The starting design is a 64-residue helical minibinder directed at a Tox-ART-HYD1 domain-containing protein from Polyangiaceae, of which the sequence shown may be a single domain.

Target sequence: MLTAEQILNELILDSRVFLHYTSSSGLSGIMKDGVIQTDGKYAVYFSQEPMSPDDVHTKLLIGATTHEGRGTHLLVIRVDSGIPIETTGYHEVCVRQRIRLDQHMVLYHGPNPF

Starting binder sequence: HPAVRRIARAFGDGEARRIVAEVLDAHAGVSDAELQRHLAPLYFGTRHPEVKELIRQLVAELLQ

Predicted structure:
Amino acid sequence: MLTAEQILNELILDSRVFLHYTSSSGLSGIMKDGVIQTDGKYAVYFSQEPMSPDDVHTKLLIGATTHEGRGTHLLVIRVDSGIPIETTGYHEVCVRQRIRLDQHMVLYHGPNPF
Amino acid sequence: HPAVRRIARAFGDGEARRIVAEVLDAHAGVSDAELQRHLAPLYFGTRHPEVKELIRQLVAELLQ
């Protein structure tokens, strides 16, 4: 699996490489199920910005009731070229379907290396 | 770096060219891998699409 520096290079060089920040239990569930489920808006949200666990925590505190430990773990995925990507903010995108890991390229999963 | 200099010359005047020149000047004696490590924070820290594209091209050239 990729190093932190290799992940940064992929983010810079490949516009279809994205980051999913999660908790330890969230990552375990994703890997067990082989899917990232959509949220209540029927989308999966990704970041394009490398963030330390503290930065993710600070950003997610706007939600107040969000997941404990989010930002401690990371899944890096290259989303298949056939899947539409929507820009939803600066360094933020979404996909309007669940993400099956067997249809994409998982470049890294584990502790947040940033 | 010949590739970096070529890109800098092709890029128009202004802040983007100055930022790249400062990076090159500050890291003239370091390896390509070291330079890449310094370019990433600049890539994610800038909101100028032209600067981001220049940095992306530099990273692509350094990795080939």

All structures here are models, and every effect on binding is predicted from them rather than measured.

The binder lays its third and fourth helices against a helical stretch of the target and its neighbouring loops. From helix 3, R37 forms a salt bridge with target E5, A40 meets target L8, Y43 rests on target I12, and F44 lies against target L11, I12 and P50. In the following loop, T46 makes a backbone hydrogen bond to target Y90, and R47 leans on the same tyrosine. From helix 4, K52 hydrogen-bonds to target H91, R56 contacts target I12, V59 covers target I12 and L13, and L63 reaches target N9.

Each mutant is made from the incumbent, the highest-ranked design at that point, and compared with it. All changes are in the binder.

## Mutant 1: K52L and R56Y

Two basic residues of helix 4 are replaced: K52, which hydrogen-bonds to target H91, and R56, which lies against target I12. The mutant ranks far lower than the starting design, which remains the incumbent.

No reliable binding arrangement emerges, so the new contacts are unknown. Leucine cannot make the lysine's hydrogen bond, and a rigid tyrosine ring may fit poorly where a flexible arginine lay. Either change could be responsible.

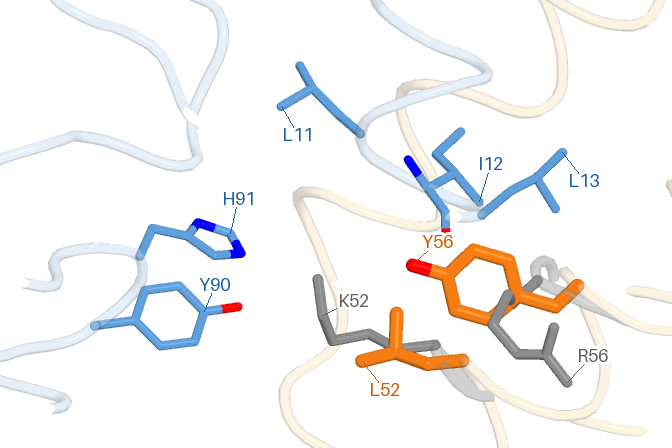
R56Y and K52L are laid onto the earlier design's pose, with old side chains in gray, new ones in orange, and target L11, I12, L13, Y90 and H91 in blue. Each close-up shows one of several predicted models, with close polar atoms joined by dashes; the discussion ignores those that don't recur across predictions.

## Mutant 2: A26E and Q36R

A26, in helix 2, has no lasting contact with the target, while Q36, in helix 3, only grazes target N9. With glutamate and arginine in their places, predicted affinity increases, and both changes pass into a new incumbent.

R36 forms a salt bridge with target E5, E26 stays clear of the target, and A40 loses its contact with target L8. A long, positive side chain suits the exposed acid, so Q36R is the likelier source of the gain, although it is not tested alone.

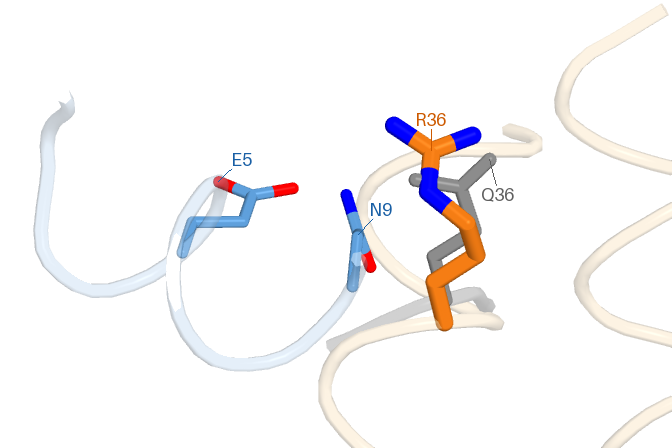
Q36R is shown with target E5 and N9.

## Mutant 3: A28P and E50Q

These changes fall at A28, in a loop, and E50, in helix 4, neither of which engages the target. The mutant ranks lower and is set aside.

P28 and Q50 do not engage it either, so contacts offer no explanation. Proline's restricted backbone or the loss of a negative charge might affect the binder's own structure.

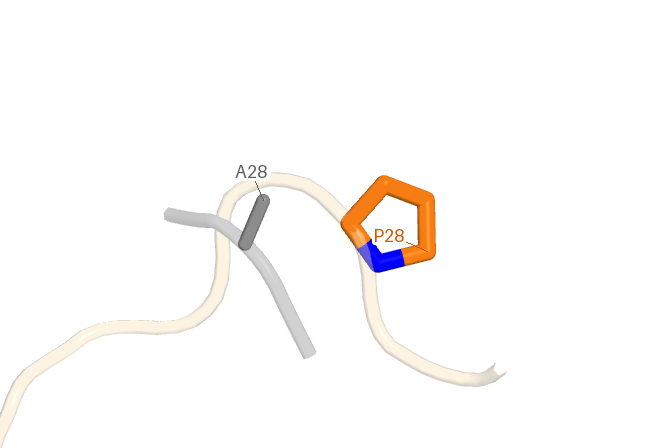
A28P is shown, with no target residue near enough to be drawn.

## Mutant 4: A33L and Y43E

In helix 3, A33 brushes target E5 and becomes leucine, while Y43 rests on target I12 and becomes glutamate. Predicted affinity decreases sharply, and the incumbent stands.

The model cannot place this mutant with confidence. A charged carboxylate is a poor substitute for an aromatic ring against isoleucine, which makes Y43E a plausible cause, though the bulkier residue at 33 may contribute.

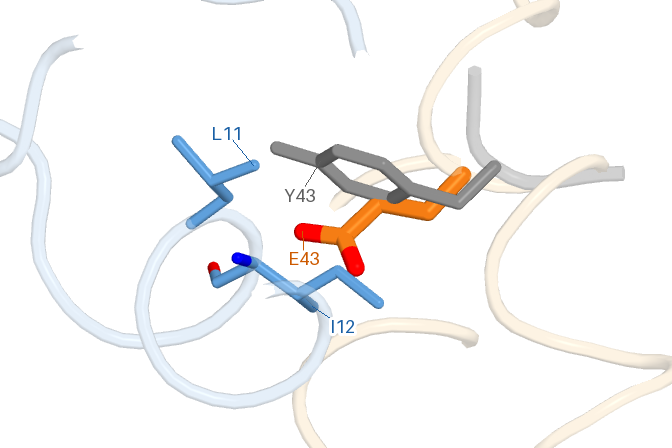
Y43E is laid onto the earlier design's pose beside target L11 and I12.

## Mutant 5: A21L and H48D

A21 in helix 2 and H48 in the loop before helix 4 both lack a regular partner on the target. Replacing them with leucine and aspartate leaves predicted affinity essentially unchanged, and neither change is kept.

The new residues also stay out of the interface. These positions appear to tolerate the added bulk and charge, at least in combination.

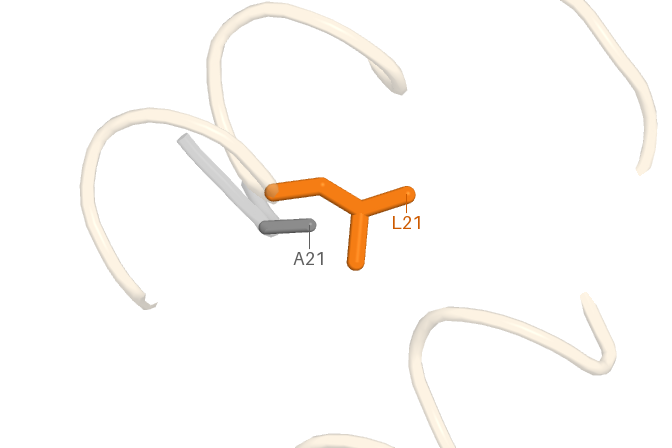
A21L is shown, with the target too distant to appear.

## Mutant 6: G12P and P41A

A proline is introduced at G12, in a loop, and another is removed at P41, in helix 3. Neither original residue makes a persistent target contact. The mutant ranks far higher and becomes the incumbent, carrying both changes forward.

P12 and A41 make no such contact either, and the salt bridge from R37 to target E5 is lost, so the contacts do not account for the gain. A backbone effect is plausible. Proline in place of glycine can stiffen a loop, while alanine restores a backbone hydrogen-bond donor to the helix that presents Y43 and F44. The two contributions cannot be separated.

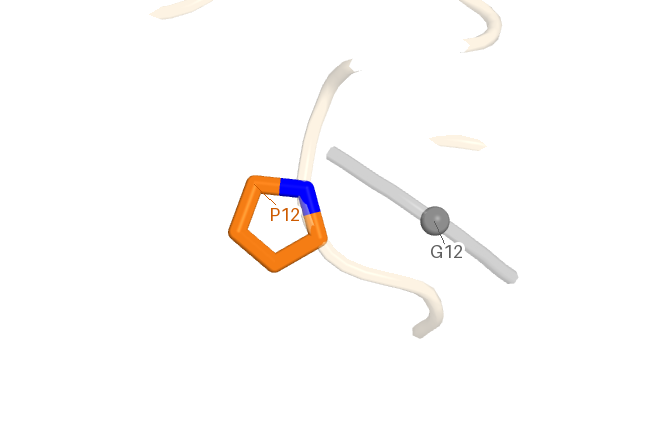
G12P is shown with the old binder laid onto the new pose and no target residue within drawing range.

## Mutant 7: K52S and L63N

Small polar residues replace K52, the partner of target H91, and L63, which lies against target N9. There is a large decrease in predicted affinity, and the mutant is discarded.

S52 loses touch with the target, and N63 only skims target N9 and L13. R36 adds close contact with target E5, but R56 gives up a contact with target L13 that it has in the incumbent. Serine is probably too short to reach the histidine, and asparagine offers less nonpolar surface than leucine, so helix 4 may loosen at both ends.

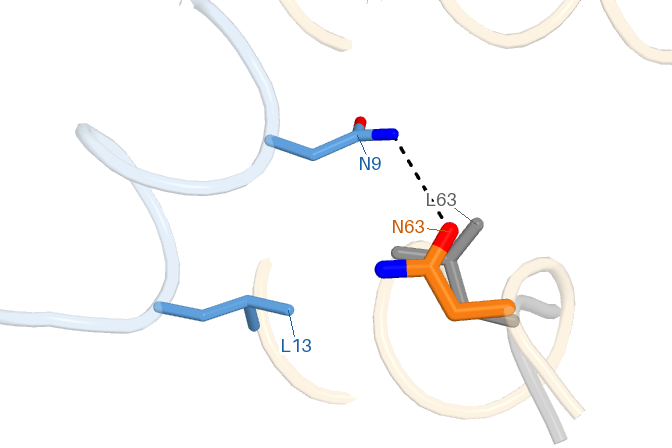
L63N is shown with target N9 and L13.

## Mutant 8: F44T and V59M

F44 in helix 3 sits against target L11, I12 and P50, and V59 in helix 4 against target I12 and L13. With threonine and methionine at these positions, the design ranks far lower, leaving the incumbent in place.

The complex is too uncertain for contacts to be read. Threonine would cover much less of the nonpolar patch than a phenyl ring, and methionine may be too long for the space valine occupies.

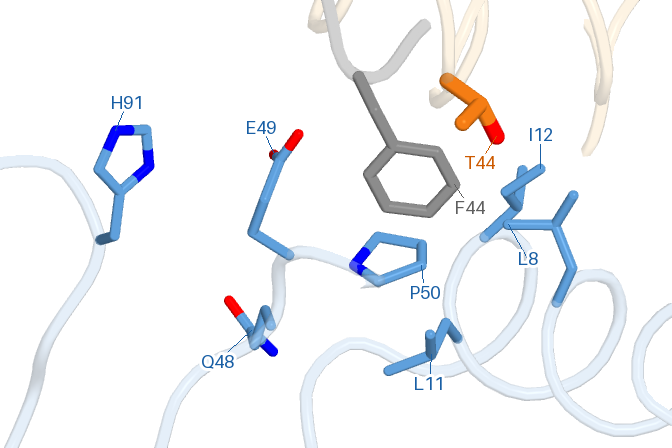
F44T is shown among target L8, L11, I12, Q48, E49, P50 and H91.

## Mutant 9: R36N and F44Y

Asparagine replaces R36, the salt-bridge partner of target E5, and tyrosine adds a hydroxyl to F44 where it meets target L11, I12 and P50. Predicted affinity decreases greatly, and neither change is retained.

N36 hydrogen-bonds to target N9 instead of pairing with the acid. Y44 keeps target I12 and P50 but loses L11. The weaker electrostatic pairing and a ring displaced by its hydroxyl could both contribute.

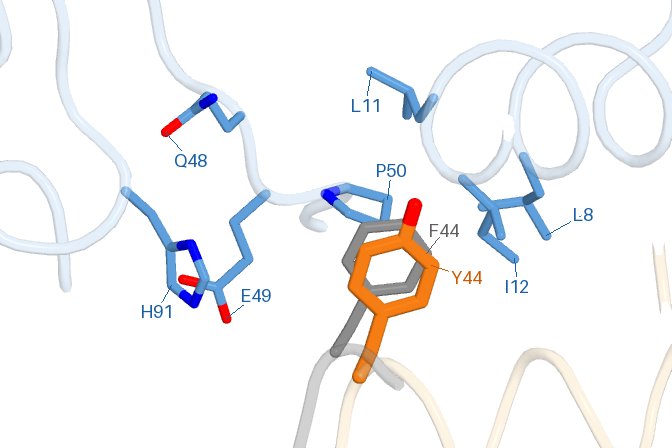
F44Y is shown with target L8, L11, I12, Q48, E49, P50 and H91.

## Mutant 10: F44M and R47Q

Methionine takes the place of F44 against target L11, I12 and P50, and glutamine that of the loop residue R47 against target Y90. This pair ranks far below the incumbent and is dropped.

No dependable pose is found. Methionine is hydrophobic but lacks the flat, rigid shape of phenylalanine, while glutamine lacks the reach and positive charge that can favor arginine beside an aromatic ring. Either loss might unsettle this part of the interface.

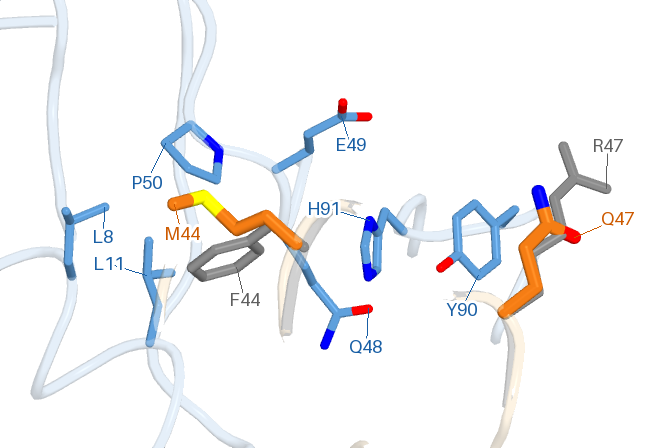
F44M and R47Q are laid onto the earlier design's pose near target L8, L11, Q48, E49, P50, Y90 and H91.

## Mutant 11: F44Y and A60R

Tyrosine again replaces F44 at target L11, I12 and P50, now alongside arginine at A60, a helix 4 residue in slight contact with target L13. The result is a steep decrease in predicted affinity, so the incumbent is kept.

Y44 contacts target I12, E49, P50 and H91, but once more misses L11. R60 settles against target L13 while R56 leaves it. Both tyrosine mutants lose L11 and fare badly, which suggests that the hydroxyl disturbs the ring's fit, although each carries a second change.

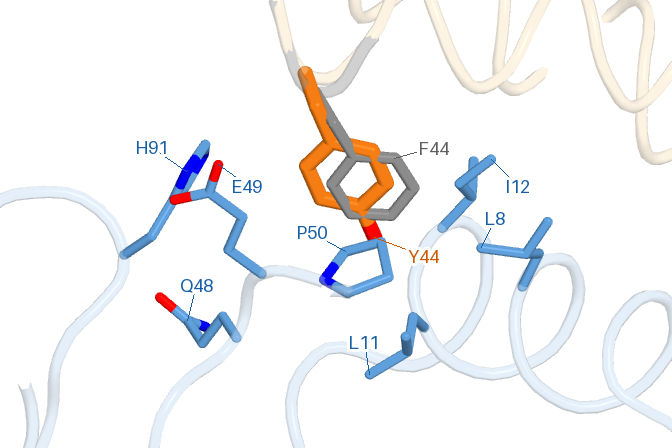
F44Y is shown surrounded by target L8, L11, I12, Q48, E49, P50 and H91.

## Mutant 12: K52A and R56H

In helix 4, alanine replaces K52, which bonds to target H91, and histidine replaces R56, which spans target I12 and L13. The mutant ranks much lower and is not carried forward.

A52 no longer reaches the target, and H56 retains target L13 but not I12. The shorter side chains seem unable to cover the same ground. Leucine, serine and alanine at 52 have each accompanied a large loss, consistent with a role for the lysine's hydrogen bond, though none is tested alone.

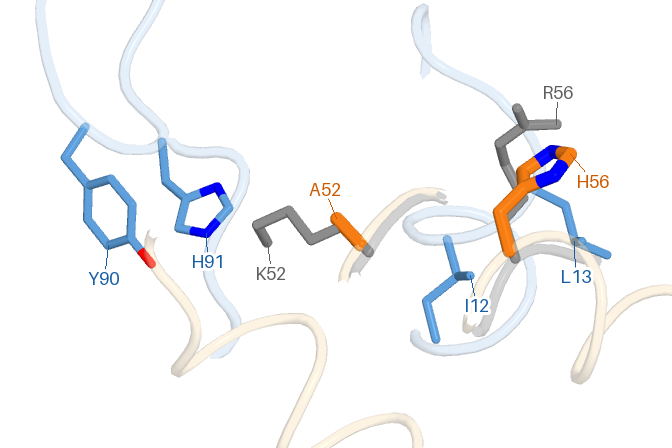
R56H and K52A are shown with target I12, L13, Y90 and H91.

## Mutant 13: R36L and F44V

Aliphatic residues replace R36, which pairs with target E5, and F44, which contacts target L11, I12 and P50. Predicted affinity decreases markedly, and the incumbent is unchanged.

The binder's placement becomes uncertain. Leucine cannot form a salt bridge, and valine is both smaller than phenylalanine and less suited to a helix, so two points of attachment on helix 3 are probably weakened together.

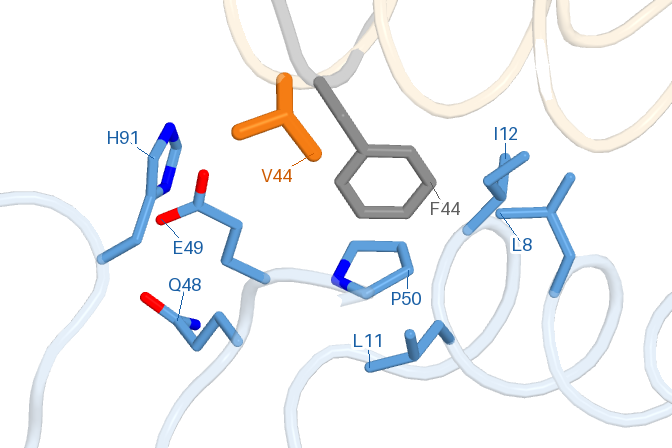
F44V is shown near target L8, L11, I12, Q48, E49, P50 and H91.

## Mutant 14: A40Y and V59I

A40 in helix 3, which now only grazes target I12, grows to tyrosine. V59 in helix 4, against target I12 and L13, grows to isoleucine. The mutant ranks about level with the incumbent and does not replace it.

Y40 hydrogen-bonds to target E5 and N9 and lies along E5, L8, N9 and I12, while F44 gains target L8. However, I59 keeps only target I12, and R56 also loses target L13. Gains on helix 3 may be offset by losses on helix 4, or by the cost of burying polar groups. A richer set of contacts need not raise predicted affinity.

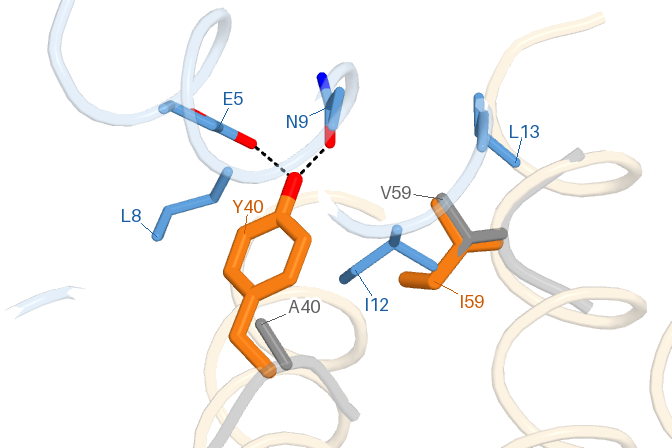
A40Y and V59I are shown with target E5, L8, N9, I12 and L13.

## Mutant 15: R36M and R47E

Methionine replaces R36, the partner of target E5, and glutamate reverses the charge of R47 beside target Y90. Predicted affinity decreases, and both arginines are retained.

M36 makes only glancing contact with target N9, as does E47 with target Y90. R37 resumes its salt bridge with target E5, and F44 gains target L8. These compensations, with the phenylalanine intact, may explain why the loss is smaller than in the other mutants that replace either arginine.

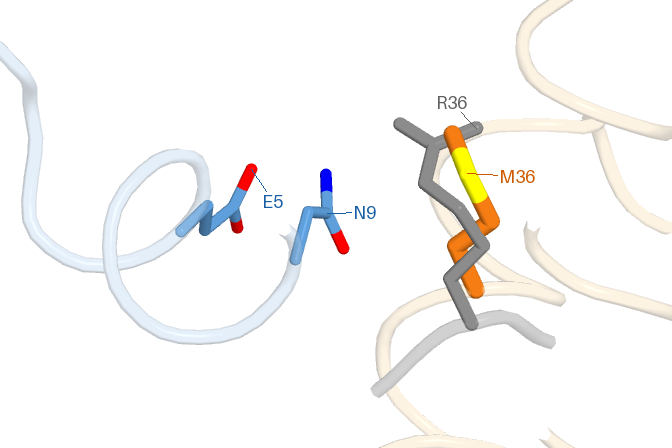
R36M is shown with target E5 and N9.

## Mutant 16: A33S and F44L

In helix 3, serine replaces A33 at the fringe of target E5, and leucine replaces F44 against target L11, I12 and P50. The design ranks far lower and is set aside.

The model finds no convincing way to seat it. Serine is a modest change at a marginal contact, so suspicion falls mainly on leucine. As with the other replacements for F44, it probably fails to reproduce the fit of the phenyl ring.

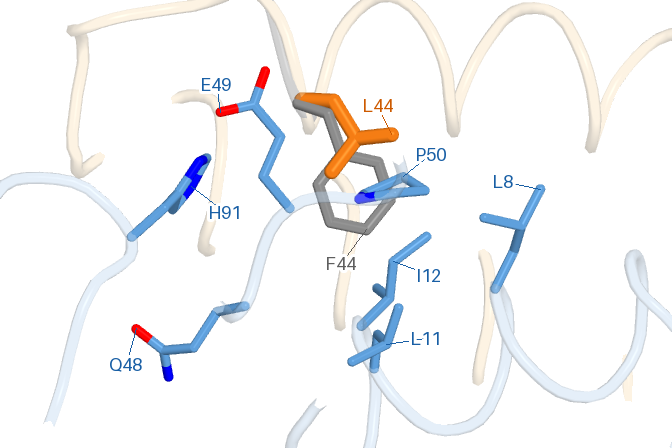
F44L is laid onto the earlier design's pose among target L8, L11, I12, Q48, E49, P50 and H91.

## The final design and the target's preferences

The best design overall is mutant 6, which carries G12P, A26E, Q36R and P41A. It ranks far higher than the starting design, and its interface is predicted with confidence.

Final binder sequence: HPAVRRIARAFPDGEARRIVAEVLDEHAGVSDAELRRHLAALYFGTRHPEVKELIRQLVAELLQ

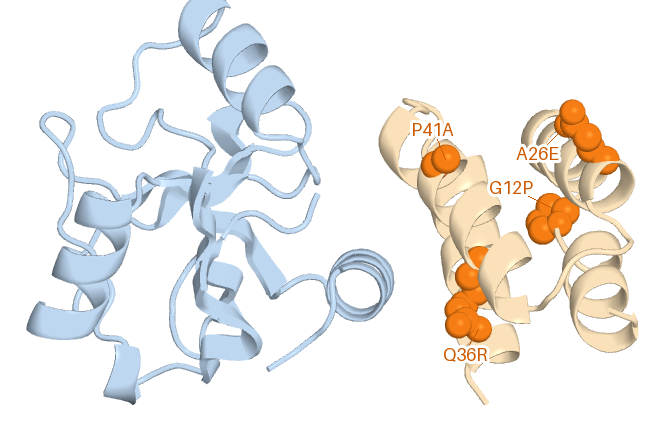
The final complex is shown with the target in pale blue, the binder in pale orange, and side chains that differ from the start as orange spheres.

The predictions favor a nonpolar centre built around target I12. Binder position 44 appears to need phenylalanine, bridging target L11, I12 and P50: every mutant with threonine, valine, leucine, methionine or tyrosine there ranks far lower, though always with a second change. Around it, the favored arrangement has an aromatic Y43 on target I12, a long R56 and compact V59 across target I12 and L13, and a hydrophobic L63 against target N9.

At the edges, the models favor long, basic side chains: R36 pairing with target E5, K52 hydrogen-bonding to target H91, and R47 lying against target Y90, which also bonds to T46 through a backbone hydrogen bond. Behind the interface they favor proline at 12 together with alanine at 41, possibly because these steady the fold.

The predictions argue against replacing F44, placing an acid at 43 or 47, and shortening or neutralizing the basic residues at the rim. Enlarging positions 40 and 59 together brings no predicted benefit, despite the added contacts.